The starting design was a 68-residue minibinder that laid two helices against a largely helical target, a DUF3572 domain-containing protein from Rhodospirillales.

Target: MTPESAETVALKALAFIAADSDELERLLARTGLTPETLRSQAGDPALLGGVLDFLLEQDDRLLAFCQDAGLAPEETTRARSRLPGGAGEMVLP

Starting design: MSKEAKEKLKKVAKRLSKELREKVEKNREKIYERVREKGEGPEKADRIIRDIYLIIEGFEDLAKEVDN

The binder's L16, I55 and F59 covered a nonpolar patch including target residues L11, L14, A15 and A18. Around it, the binder's R34, K38 and K44 formed salt bridges with target D22 or E25, while its E57 and D61 paired with target R39. All structures and binding effects described here came from computation, not measurement.

## Variant 1: positions 27, 54 and 59

The substitutions were N to L at position 27, L to D at 54 and F to K at 59, and predicted affinity worsened sharply. N27 had only grazed the target, but L54 had rested against target P35, E36 and R39, and F59 against L11, L14 and A15. The variant could not be placed reliably, perhaps because charges had replaced two nonpolar contacts.

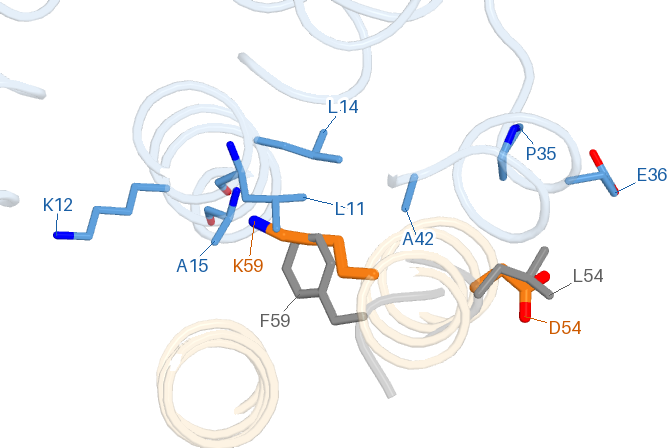
F to K at 59 and L to D at 54, overlaid on the parent's pose near target L11, L14, A15 and P35, with old side chains gray, new ones orange and target residues blue. Throughout, dashed lines are the polar contacts of just the one model drawn; some don't hold up in repeat predictions, and the text doesn't count them.

## Variant 2: positions 20, 52 and 55

Applied to the parent sequence, L to M at position 20, I to V at 52 and I to Y at 55 strongly disfavored predicted binding. Again, no dependable pose emerged. L20 had met target A18 and A19, and I52 had made little contact. I55 had nestled among target L14, A18, L24 and L38, where tyrosine may have been too bulky.

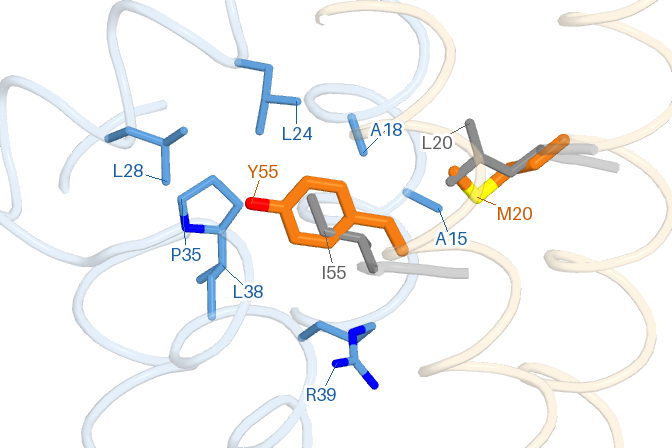
I to Y at 55 and L to M at 20, near target A15, A18, L24 and L38.

## Variant 3: position 20

Alone, L to M at position 20 was computed to be about neutral for binding. The flexible methionine traded target A18 and A19 for A15, keeping a nonpolar contact. This suggested that variant 2's loss involved its other substitutions.

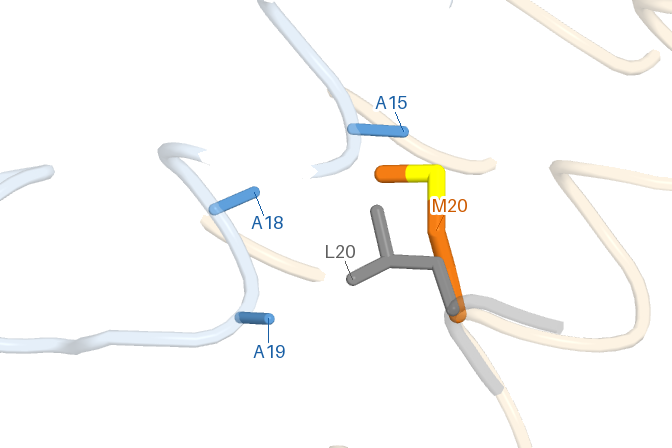
L to M at 20, beside target A15, A18 and A19.

## Variant 4: positions 23, 44 and 55

Against the parent sequence, K to A at position 23, K to Q at 44 and I to V at 55 likely lost on predicted binding. Alanine gave up a marginal contact with target A19, glutamine lacked the charge to bridge to E25, and the shorter valine no longer reached L24. Either of the last two losses could have mattered.

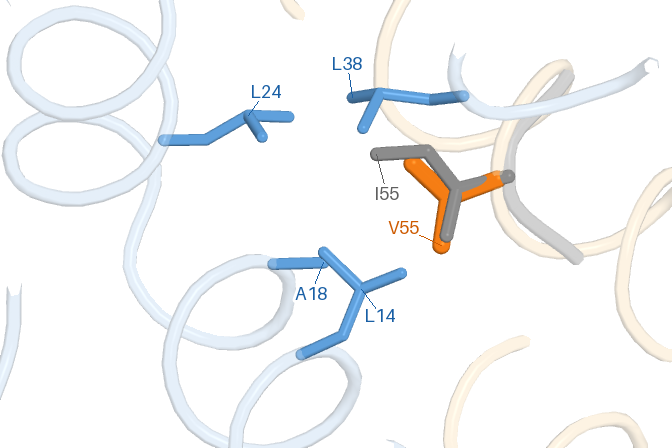
I to V at 55, among target L14, A18, L24 and L38.

## Variant 5: position 12

With V to F at position 12, predicted affinity fell steeply. Both side chains touched target T8 and K12, so the contacts did not explain the result. The ring may simply have needed more room.

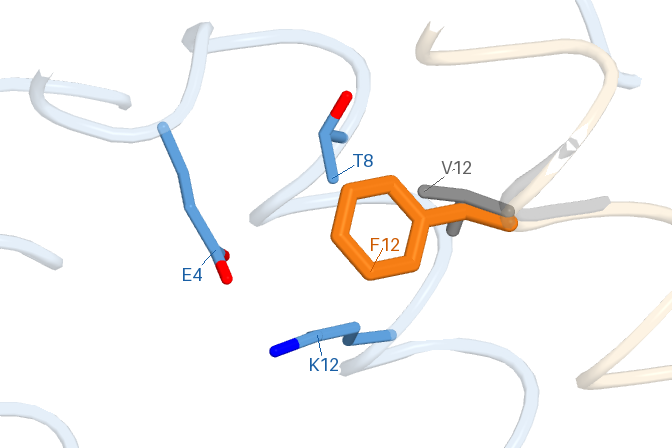
V to F at 12, near target T8 and K12.

## Variant 6: position 38

K to Y at position 38 left modelled binding essentially unchanged. The salt bridge to target D22 gave way to a glancing contact. That bridge seemed dispensable, possibly because the binder's R34 also paired with D22.

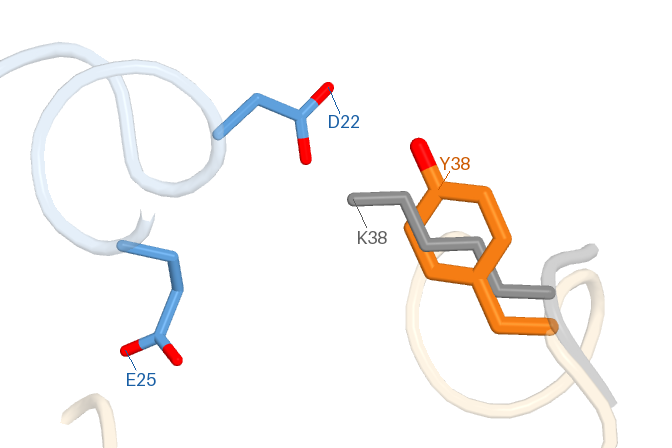
K to Y at 38, near target D22 and E25.

## Variant 7: position 54

L to I at position 54 was predicted to be roughly neutral. Isoleucine, similarly sized and equally nonpolar, kept leucine's contacts with target P35, E36 and R39, although the binder's I55 lost touch with A18. The starting design remained the parent sequence.

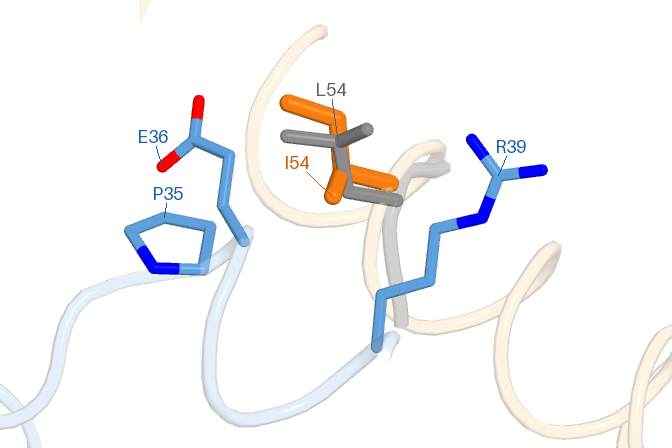
L to I at 54, against target P35, E36 and R39.

## Variant 8: positions 9, 23 and 59

L to A at position 9, K to E at 23 and F to L at 59 together trailed the parent sequence in predicted binding. Alanine only brushed target E7, T8 and L11, which leucine had covered, and position 23 stayed marginal. L59 surrendered the ring's contacts with target L14 and A15 and scarcely reached L11. Thinner nonpolar coverage was a plausible cause.

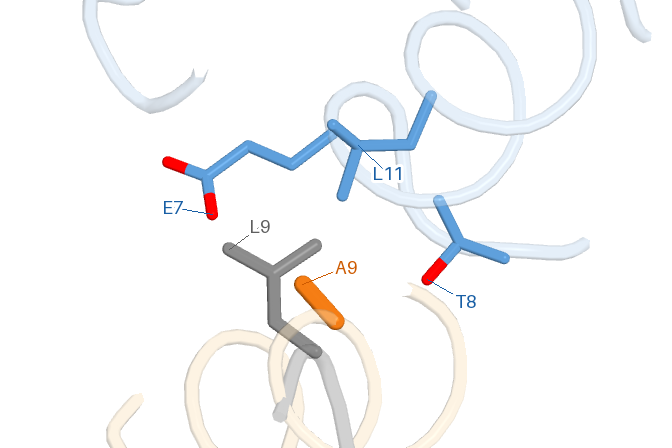
L to A at 9, near target E7, T8 and L11.

## Variant 9: position 13

With A to L at position 13, predicted affinity improved. Alanine had hardly reached target L11, whereas leucine settled against it, probably burying more nonpolar surface. The binder's L62 also gained target A42, while its L9 lost E7, T8 and L11. This variant became the parent sequence.

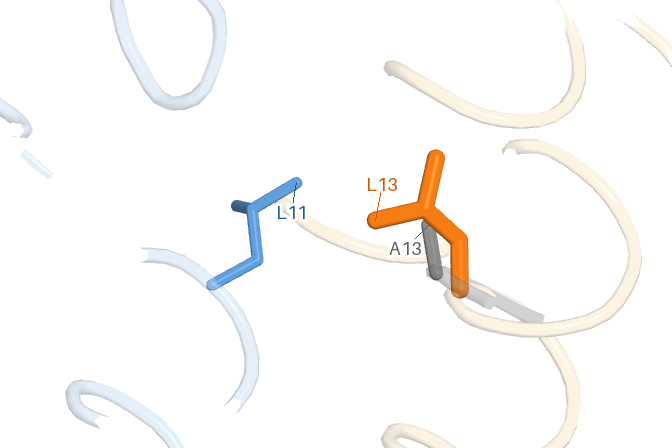
A to L at 13, beside target L11.

## Variant 10: positions 34, 57 and 62

Applied to the new parent sequence, R to K at position 34, E to M at 57 and L to Y at 62 favored predicted binding. K34 bridged to target D20 as well as D22. M57 lay against target R39 without the former salt bridge. Y62 kept target A42 and G43 but exchanged L11 for E7, to which it hydrogen-bonded. No single substitution could be credited, and all three were carried forward.

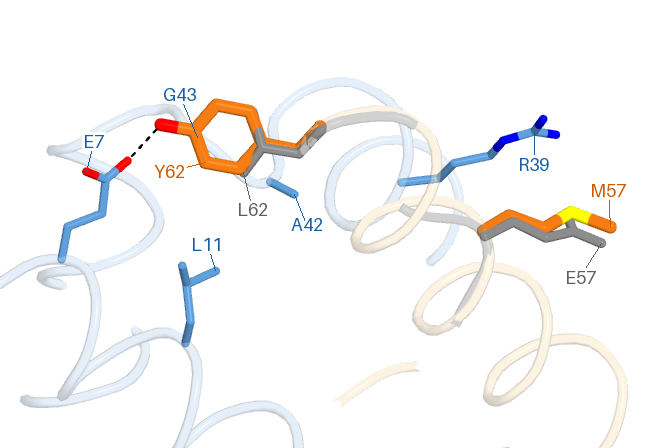
L to Y at 62 and E to M at 57, near target E7, R39, A42 and G43.

## Variant 11: positions 16, 54 and 59

L to M at position 16, L to H at 54 and F to I at 59 were computed to destabilize binding greatly. M16 lost target A15, H54 lost R39, and I59 retained only a faint touch on A15. The binder's Y62 also lost its hydrogen bond. As with leucine earlier, an aliphatic side chain at 59 covered less than the ring had.

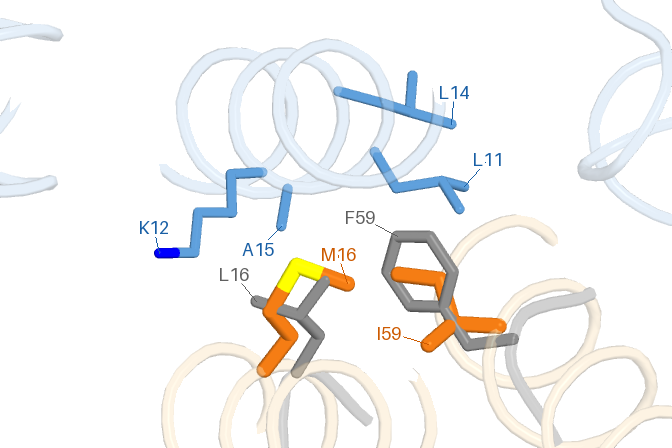
L to M at 16 and F to I at 59, near target L11, K12, L14 and A15.

## Variant 12: position 55

Against the parent sequence, I to Y at position 55 lost heavily on predicted binding. Tyrosine kept target A18, L24 and L38 but traded L14 for P35, suggesting that its large, polar-tipped ring fitted the pocket poorly. This substitution might therefore have sufficed to cause variant 2's loss.

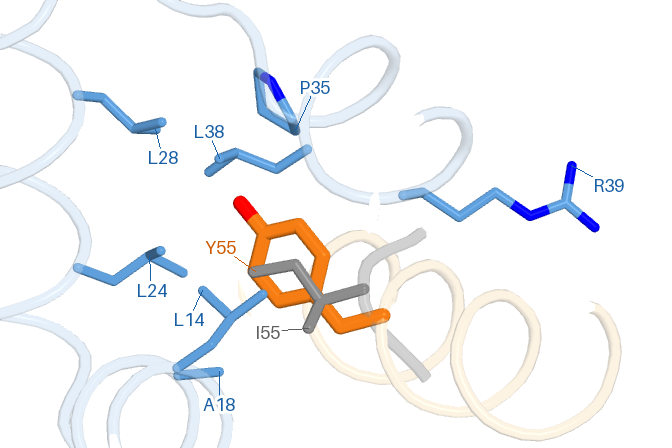
I to Y at 55, among target L14, A18, L24, P35 and L38.

## Variant 13: positions 20, 50 and 59

After L to I at position 20, R to Y at 50 and F to H at 59, predicted affinity was far lower. I20 shifted from target A18 and A19 to A15, and Y50 gave up the parent's salt bridge to E36. H59 kept only target L14, as might be expected of a smaller, more polar ring on a nonpolar patch.

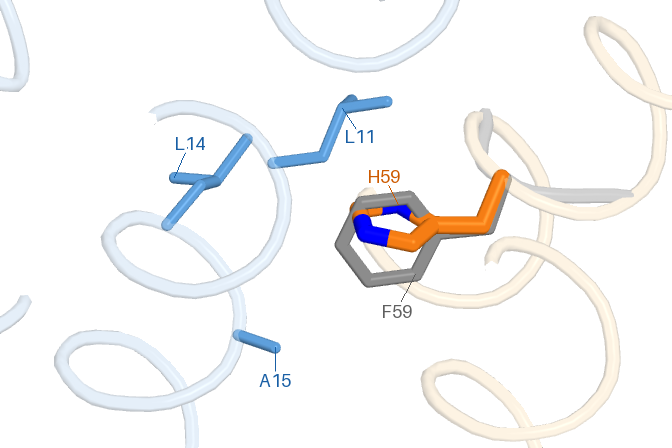
F to H at 59, near target L11, L14 and A15.

## Variant 14: positions 16, 51 and 52

L to W at position 16, D to I at 51 and I to V at 52 strongly disfavored modelled binding. Bulky W16 kept target K12 but lost L11 and A15. I51 added target L24 and L28 to its P35 contact, and position 52 remained peripheral. Extra contacts in one place did not guarantee a better interface overall.

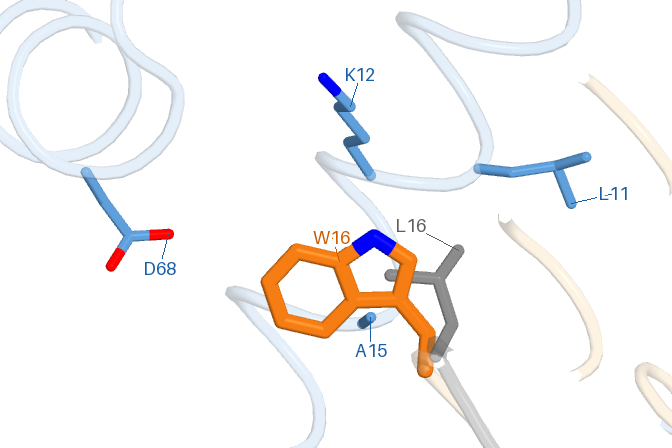
L to W at 16, near target L11, K12 and A15.

## Variant 15: positions 31, 52 and 62

I to V at position 31, I to G at 52 and Y to H at 62 were predicted to be highly destabilizing for binding. V31 no longer reached target S21. H62 still hydrogen-bonded to target E7 but lay against only G43. Position 52 had little contact to lose, though glycine may have weakened the binder's helix.

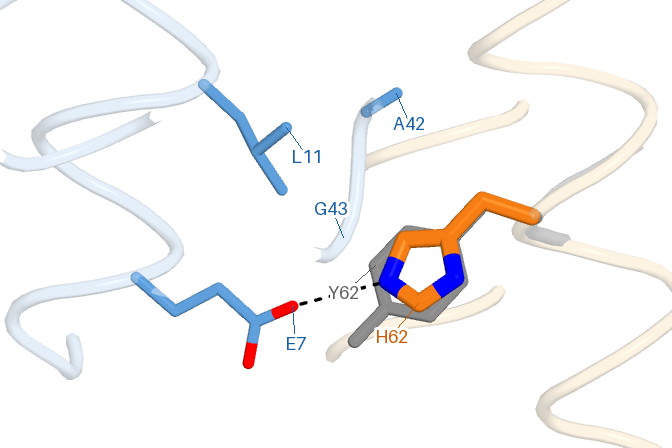
Y to H at 62, near target E7, A42 and G43.

## Variant 16: position 57

M to E at position 57 likely tied with the parent sequence on predicted binding. Glutamate kept the contact with target R39 and restored the salt bridge, with no evident benefit. Variant 10's gain therefore probably came from position 34, position 62 or both. Methionine was retained.

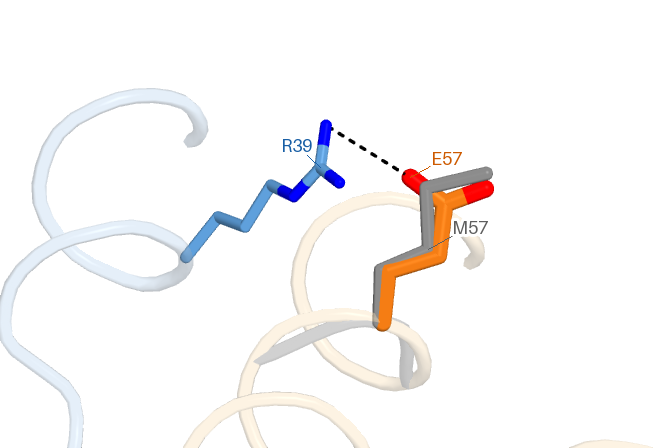
M to E at 57, beside target R39.

## What the predictions favored

Variant 10 was the best design, with a confidently modelled interface and far better predicted binding than the start. It carried A to L at position 13, R to K at 34, E to M at 57 and L to Y at 62.

Final design: MSKEAKEKLKKVLKRLSKELREKVEKNREKIYEKVREKGEGPEKADRIIRDIYLIIMGFEDYAKEVDN

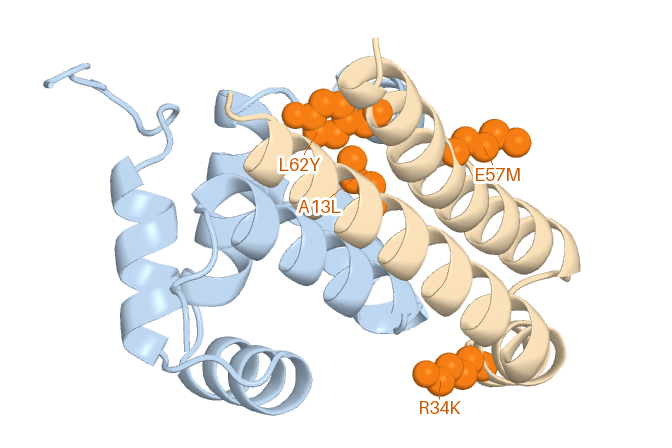
The final complex, with the target pale blue, the binder pale orange and side chains that differ from the start as orange spheres.

The predictions favored closely fitted nonpolar side chains at the binder's center: isoleucine at 55 in the target's L14, A18, L24 and L38 pocket, leucine at 13 against target L11, and leucine at 16 and phenylalanine at 59 over target L11 and A15. The support for 16 and 59 came from combined substitutions and was less direct. Binder position 20 accepted leucine or methionine, and 54 leucine or isoleucine.

At the rim, the favored pairing was lysine at 34, facing target D20 and D22, with tyrosine at 62, reaching target E7. Salt bridges from binder positions 38 and 57 appeared optional. The clearest things to avoid were phenylalanine at 12 and tyrosine at 55, each very costly alone in the predictions, followed by smaller or polar replacements for the binder's F59.